Substitutions in a minibinder against elongation factor Tu

The target is elongation factor Tu from Oceanospirillales, possibly a single domain of it.

Target sequence: MKHPSGYTIEDVIETGKQRRAQFDFDKFQPDFMGLVFLNADRGWPITSGVRPAHQVTSDILTSGEQMFFENDILMPGESARAYIKLLAPEYYPKSLSVGKEINMNSGGRVIGKVTILELYNEILLVGS

Starting binder sequence: STIVEIFTLANKYVTDDPEIEGKVVGALASFKKTGDKEKFHKQMSEVMTKKDQIELAKLLNQL

The predicted pose of the binder on its target:
Amino acid sequence: MKHPSGYTIEDVIETGKQRRAQFDFDKFQPDFMGLVFLNADRGWPITSGVRPAHQVTSDILTSGEQMFFENDILMPGESARAYIKLLAPEYYPKSLSVGKEINMNSGGRVIGKVTILELYNEILLVGS
Amino acid sequence: STIVEIFTLANKYVTDDPEIEGKVVGALASFKKTGDKEKFHKQMSEVMTKKDQIELAKLLNQL
Repeated sequence: MKHPSGYTIEDVIETGKQRRAQFDFDKFQPDFMGLVFLNADRGWPITSGVRPAHQVTSDILTSGEQMFFENDILMPGESARAYIKLLAPEYYPKSLSVGKEINMNSGGRVIGKVTILELYNEILLVGS
Repeated sequence: STIVEIFTLANKYVTDDPEIEGKVVGALASFKKTGDKEKFHKQMSEVMTKKDQIELAKLLNQL
């Protein structure tokens, strides 16, 4: 199986293994831990270090890096937990809560969803 | 806010192509750090449609 850019699935698995081995929670400083679901109709898996756009609210789309710690890759139709670091959380305070489901997007399309399981960055917590 | 609109417009171009993803996320990270509007517009123009390049310029001028 080849990605249009010439990547193979073996390349993705290798990348995932390397990034899991190098992962450091304290250096990464995730904003939250989420359950990431990749839509079953995708033709390609994702792995640690991917930076899809997250629909944190209806008006806010922002990139976030996902670091999986239970798996090397996430196949279409599967779910796995990831630590997630958003690019600029200071610009959308009070936008998330534990249990919230948000879309993740790539190429202008919804490719899956992320359910917030643990929220670490308090600026993001809904305060109402 | 205008900055959130700018981020949302640019994040529309995040793709699963590692090269394109790197360019877009790198441009956003650089803009967050420096505030350099001209550099950011130039970087995003490499991947954006002409229509969105014009929209980005309008949003950047509102900052």

All structures and binding outcomes here come from computational prediction, and none has been measured.

1. Q: Binder T8, in the first helix, hydrogen-bonds to the backbone of target D59 and L61 and rests against L61. What does T8W do? A: It is predicted to leave binding about the same, so the starting design remains the incumbent. Tryptophan gives up the hydrogen bonds but lies against target Q55, D59, I60 and L61, and this broader packing may compensate.

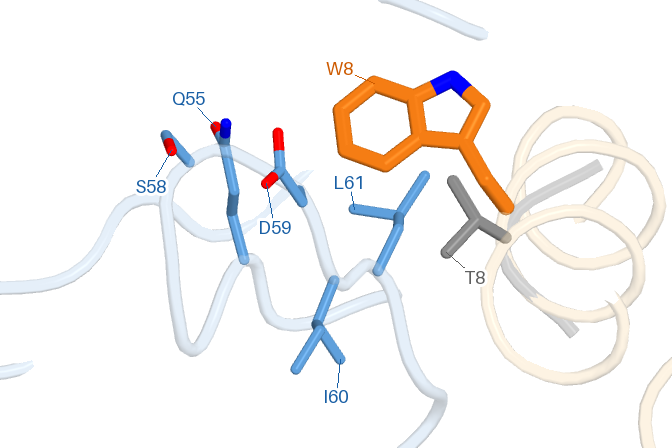
T8W near target Q55, D59, I60 and L61, with the old side chain gray, the new one orange and target residues blue. These views use one predicted model apiece and draw its polar contacts as dashes; only those that persist from model to model count as bonds in the text.

2. Q: In the same helix, binder F7 packs against target A88 and Y91. How does F7V fare? A: The substitution is predicted to impair binding and is dropped. The mutant cannot be placed reliably on the target, so its contacts are unknown. Valine is probably too short to cover the surface that the aromatic ring reaches.

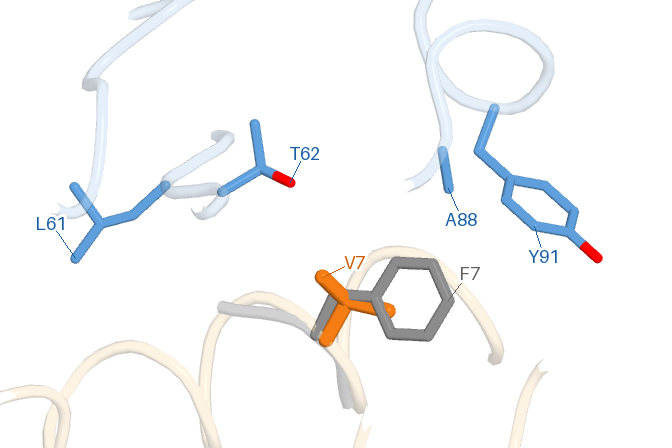
F7V with target L61, T62, A88 and Y91.

3. Q: Binder loop residue E21 lies against target R51, forming a salt bridge with it and a hydrogen bond to its backbone. What follows from E21K? A: Reversing the charge is predicted to impair binding, and E21 stays. No dependable bound structure emerges, but repulsion between the lysine and target R51 is a plausible cause.

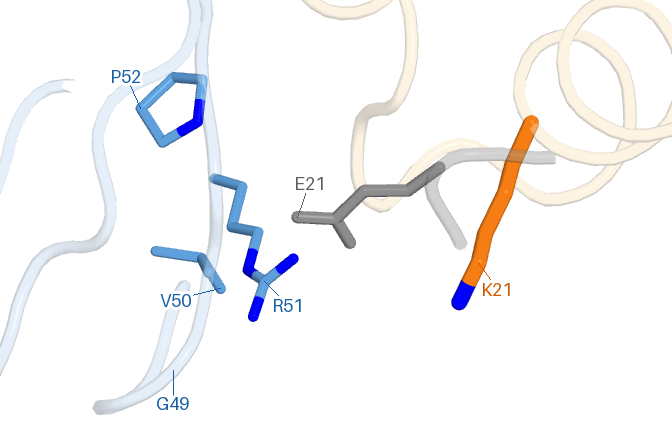
E21K beside target V50, R51 and P52.

4. Q: Binder V4, in the first helix, touches target I60 and Y91. What is the effect of V4Y? A: Tyrosine is predicted to impair binding, so the incumbent stands. How this mutant would dock is uncertain. The large ring may crowd a hydrophobic spot that suits a compact side chain.

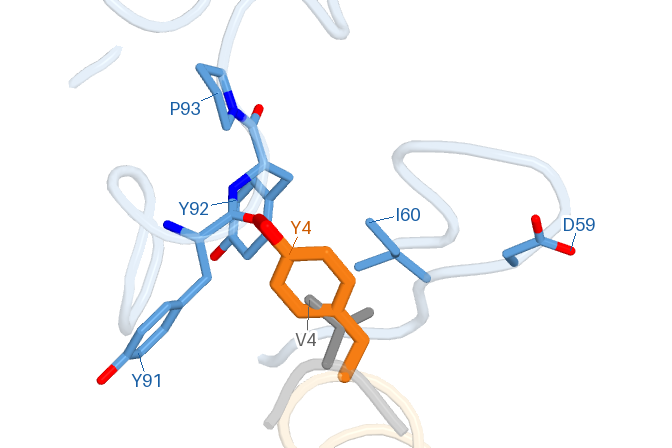
V4Y among target I60, Y91 and Y92.

5. Q: Binder K12, in the first helix, only grazes target L61, G107 and G108. What happens with K12N? A: Predicted binding hardly changes, and the substitution is not kept. The backbone of binder N12 hydrogen-bonds to that of target G108, a kind of bond that needs no particular side chain.

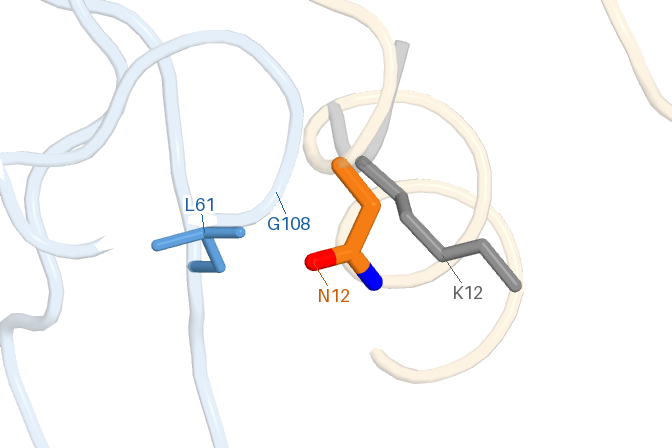
K12N next to target L61 and G108.

6. Q: Binder E19 sits in the loop and has no lasting contact with the target. What does E19I do? A: It is predicted to improve binding, and this mutant becomes the incumbent. Isoleucine makes no consistent contact either, so the contacts do not explain the gain.

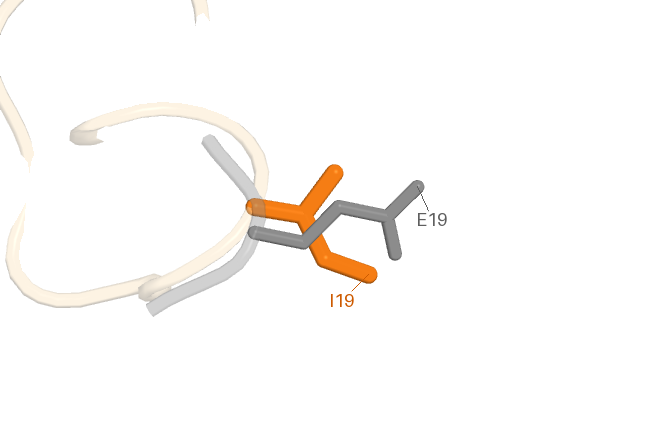
E19I, with no target residue near enough to draw.

7. Q: In the new incumbent, binder loop residue P18 makes no persistent target contact. How does P18G compare? A: Glycine is predicted to improve binding and is carried forward, giving P18G/E19I. Its backbone hydrogen-bonds to target R19. Binder I19 now meets target Y7 and V12, and binder N11 reaches target A53, while binder E21 loses its packing and hydrogen bond with target R51. Replacing rigid proline probably lets the loop adopt a shape that brings the isoleucine onto the target.

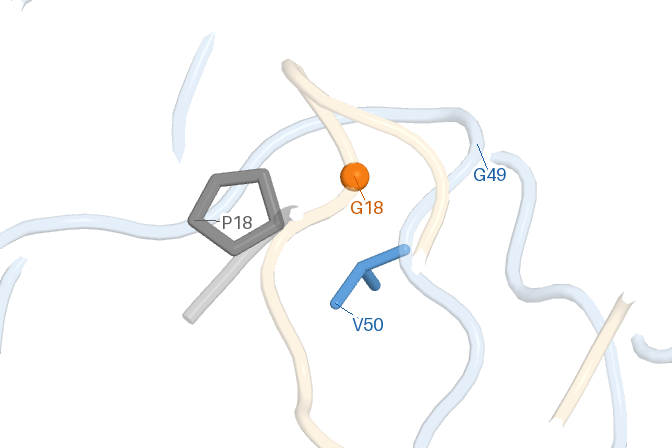
P18G near target G49 and V50, with the old binder overlaid on the new pose.

8. Q: Binder I19 now rests on target Y7, V12 and T15. What comes of restoring glutamate with I19E? A: The reversion is predicted to impair binding greatly and is discarded. Glutamate finds no stable partner. Binder G18 loses its bond to target R19, and binder I20 and N11 leave target Y7 and A53 respectively, although binder E21 recovers its contacts with target R51. The loop's placement seems to depend on a hydrophobic anchor at position 19.

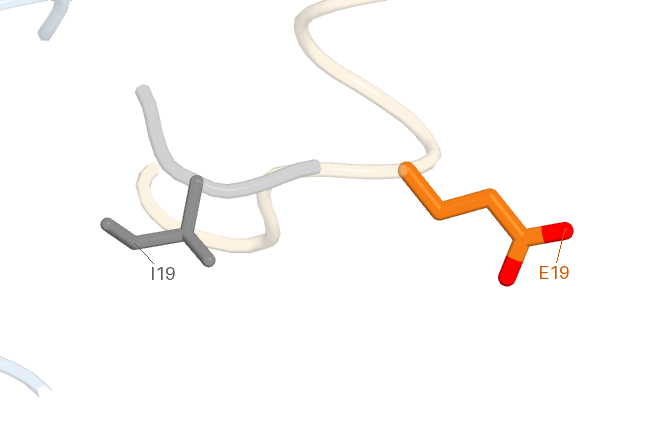
I19E, with the old binder overlaid on the new pose and no target residue close enough to show.

9. Q: Binder F7 still contacts target A88 and Y91 from the first helix. What does adding a hydroxyl through F7Y do? A: Binding is predicted to stay much as it is, and the incumbent keeps F7. The tyrosine touches the same residues. Elsewhere, binder D16 gains contact with target V50, and binder K32 loses its salt bridge to target E90. Set beside F7V, this suggests that the large ring is what matters.

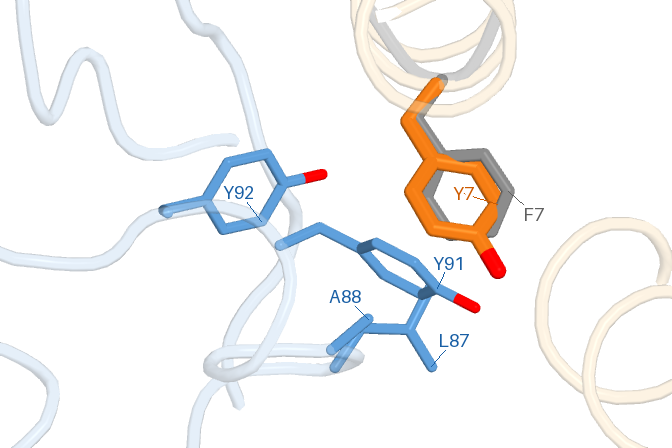
F7Y with target L87, A88, Y91 and Y92.

10. Q: Binder loop residue T15 only brushes target S106 and G107. What is the result of T15D? A: Aspartate is predicted to improve binding greatly, making T15D/P18G/E19I the incumbent. It hydrogen-bonds to target S106 and packs against G107. Binder D16 gains a backbone-to-backbone bond with target R51 and binder T8 meets target I60, while the backbone bond between binder K12 and target G108 disappears. A carboxylate is a good acceptor for a serine hydroxyl, and that pairing probably helps hold the loop in place.

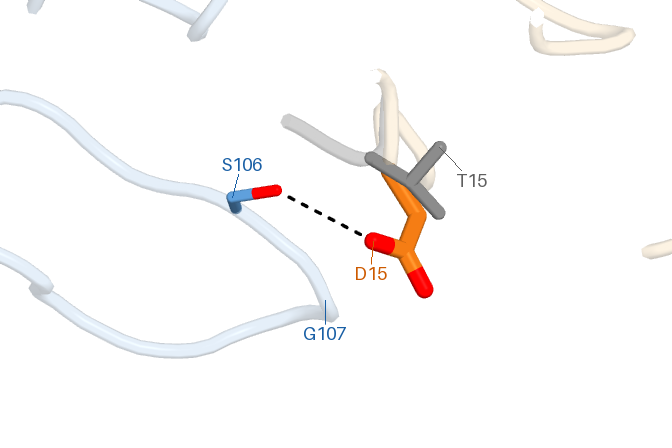
T15D beside target S106 and G107.

11. Q: With binder D15 present, binder I19 still lies on target Y7, V12 and T15. How does I19E fare in this setting? A: It is again predicted to impair binding severely, and I19 stays. Glutamate has no lasting contact, binder D15 loses its bond to target S106, and binder D16 loses its packing and backbone bond with target R51. Hydrogen bonds from binder D16 to target S106 and from binder E21 to target R51 return, but apparently cannot replace the hydrophobic anchor.

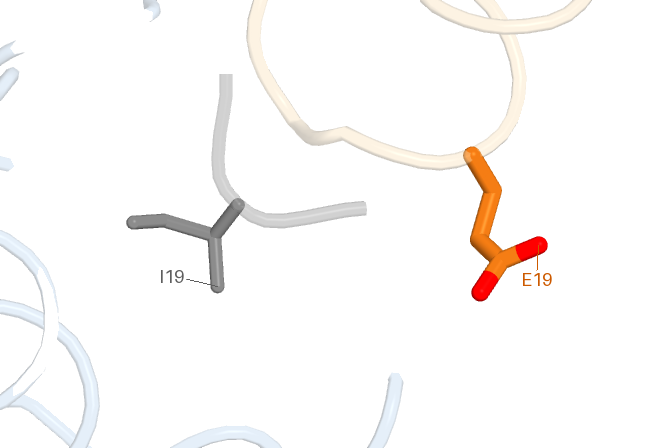
I19E, with the old binder laid over the new pose and no target residue within drawing range.

12. Q: Binder T8 now touches target I60 and hydrogen-bonds to the backbone of target L61. What does T8G do at this helical site? A: Removing the side chain is predicted to impair binding, so the incumbent is unchanged. Glycine makes only faint contact with target L61. The likely cost is losing packing and hydrogen bonding together, and glycine may also destabilize the helix.

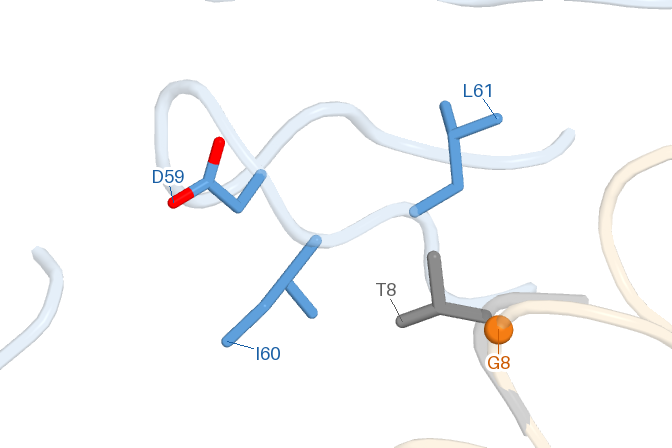
T8G near target D59, I60 and L61.

13. Q: In the loop, the backbone of binder G18 hydrogen-bonds to target R19. What follows from G18D? A: This substitution is predicted to impair binding sharply and is not kept. Aspartate retains that bond, adds packing with target I46, T47 and V50, and bonds to the T47 backbone. However, binder D16 trades its backbone bond with target R51 for contacts with target V50 and S106, and binder I20 leaves target Y7. Since both proline and aspartate trail glycine, the loop may need a backbone shape or close fit that glycine allows most easily.

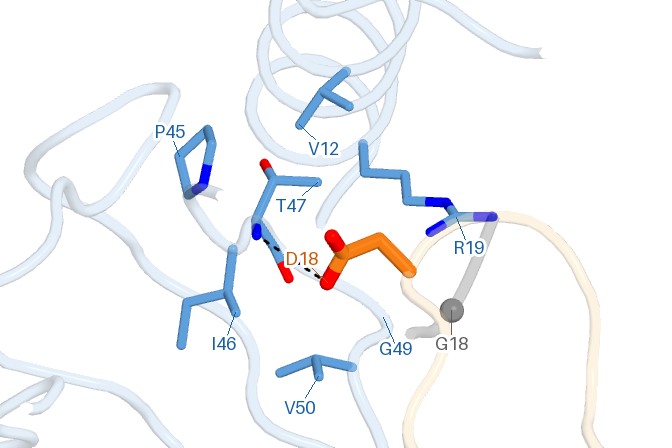
G18D among target R19, I46, T47 and V50, with the old binder overlaid on the new pose.

14. Q: Binder loop residue D16 engages target R51 through packing, a salt bridge and a backbone-to-backbone hydrogen bond. What happens with D16P? A: Proline is predicted to impair binding greatly, so D16 remains. The ring sits against target V50, P52 and S106 instead. Binder D15 loses its packing with target G107, binder D17 leaves target Y7 for a salt bridge with target R42, and binder K12 regains its bond to target G108. Proline has neither a charge nor a backbone NH, which probably explains the lost hold on R51.

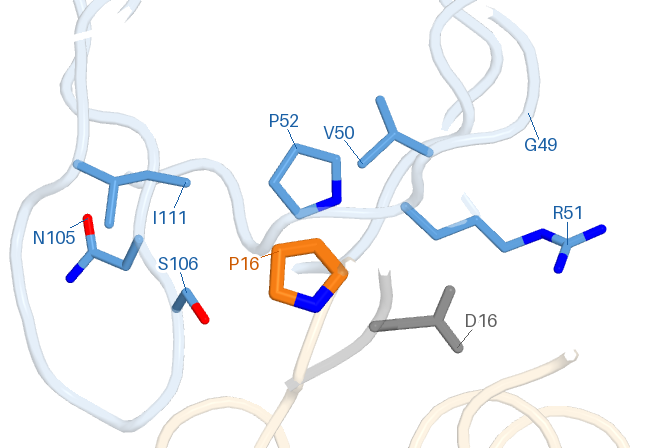
D16P with target V50, R51, P52 and S106.

15. Q: Next along the loop, binder D17 both hydrogen-bonds to target Y7 and packs against it. How does D17T compare? A: It is predicted to impair binding and is set aside. Threonine keeps a hydrogen bond to target Y7 but not the packing. That loss, or the missing negative charge near target R42, may be responsible.

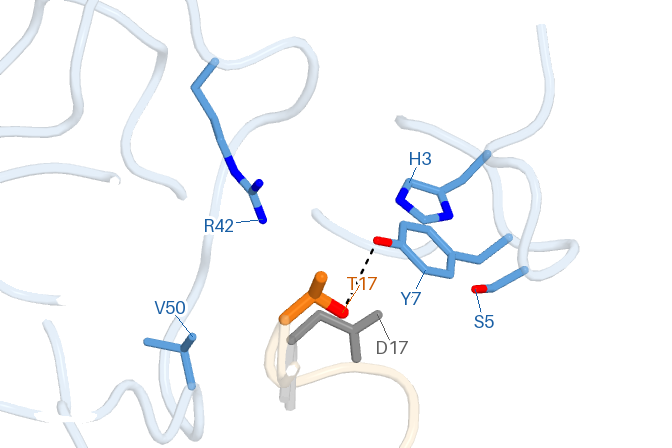
D17T near target H3, Y7 and R42.

16. Q: Binder I19 contacts target Y7, V12 and T15 from the loop. What does I19R do? A: Arginine is predicted to impair binding by a wide margin, and the incumbent holds. It touches target Y7 and hydrogen-bonds to target T15, but misses V12. Binder D16 loses its packing and backbone bond with target R51 while bonding to target S106, and binder D17 loses its bond to target Y7. With both charges faring poorly, this patch appears to prefer a nonpolar side chain.

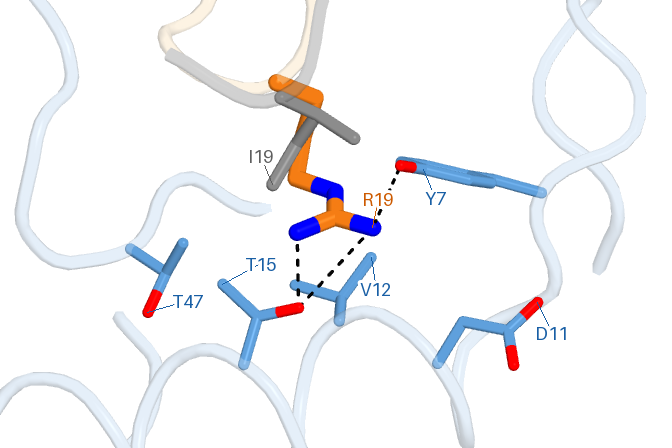
I19R beside target Y7, D11, V12 and T15.

17. Q: In the first helix, binder T8 rests against target I60 and bonds to the backbone of target L61. What is the effect of T8N? A: Predicted binding is essentially unchanged, and T8 is retained. Asparagine hydrogen-bonds to the backbone of target D59 and L61, while neither it nor binder V4 now packs against target I60. Together with T8W and T8G, this suggests that either packing or hydrogen bonding can suffice here.

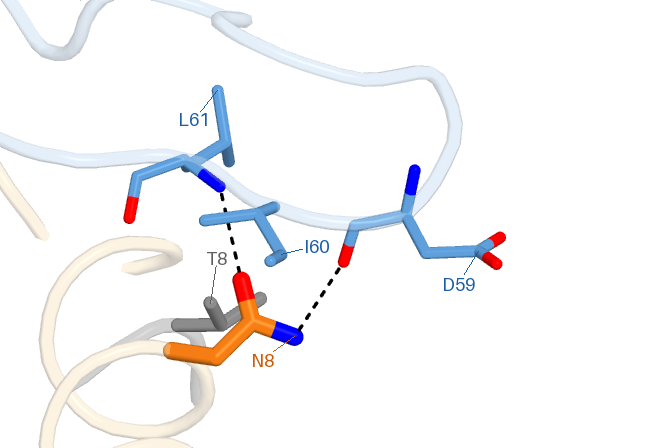
T8N with target D59, I60 and L61.

The best design overall is T15D/P18G/E19I, whose substitutions together are predicted to improve binding greatly over the start.

Final binder sequence: STIVEIFTLANKYVDDDGIIEGKVVGALASFKKTGDKEKFHKQMSEVMTKKDQIELAKLLNQL

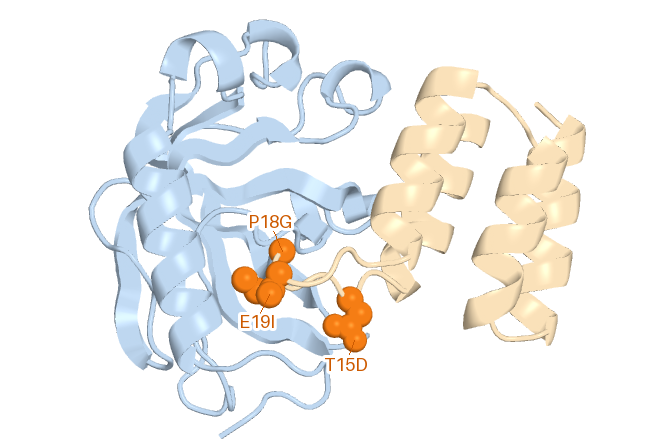
The final complex, with the target pale blue, the binder pale orange and the side chains that differ from the start as orange spheres.

Against this target, the predictions favor a closely fitted loop at binder positions 15 to 19. Aspartates at 15, 16 and 17 engage target S106, R51 and Y7 respectively. Glycine at 18 appears to let the loop settle, and a hydrophobic residue at 19, here isoleucine, covers target Y7, V12 and T15.

In the binder's first helix, they favor a compact nonpolar residue at 4 against target I60 and Y91, an aromatic ring at 7 against target A88 and Y91, and a side chain at 8 that packs or hydrogen-bonds along target D59 to L61. Binder N11 bonds to the backbone of target L61 and S63, and binder V25, L28 and K32 in the second helix meet target R51, L87 and E90 respectively, though no mutant tests these positions.

The predictions disfavor either charge at binder position 19, proline at 16, proline or aspartate at 18, and threonine at 17. They also count against tyrosine at 4, valine at 7, glycine at 8 and, at least in the starting design, lysine at 21. Extra contacts at one residue appear to be a poor trade when they pull the rest of the loop away from target R51 and Y7.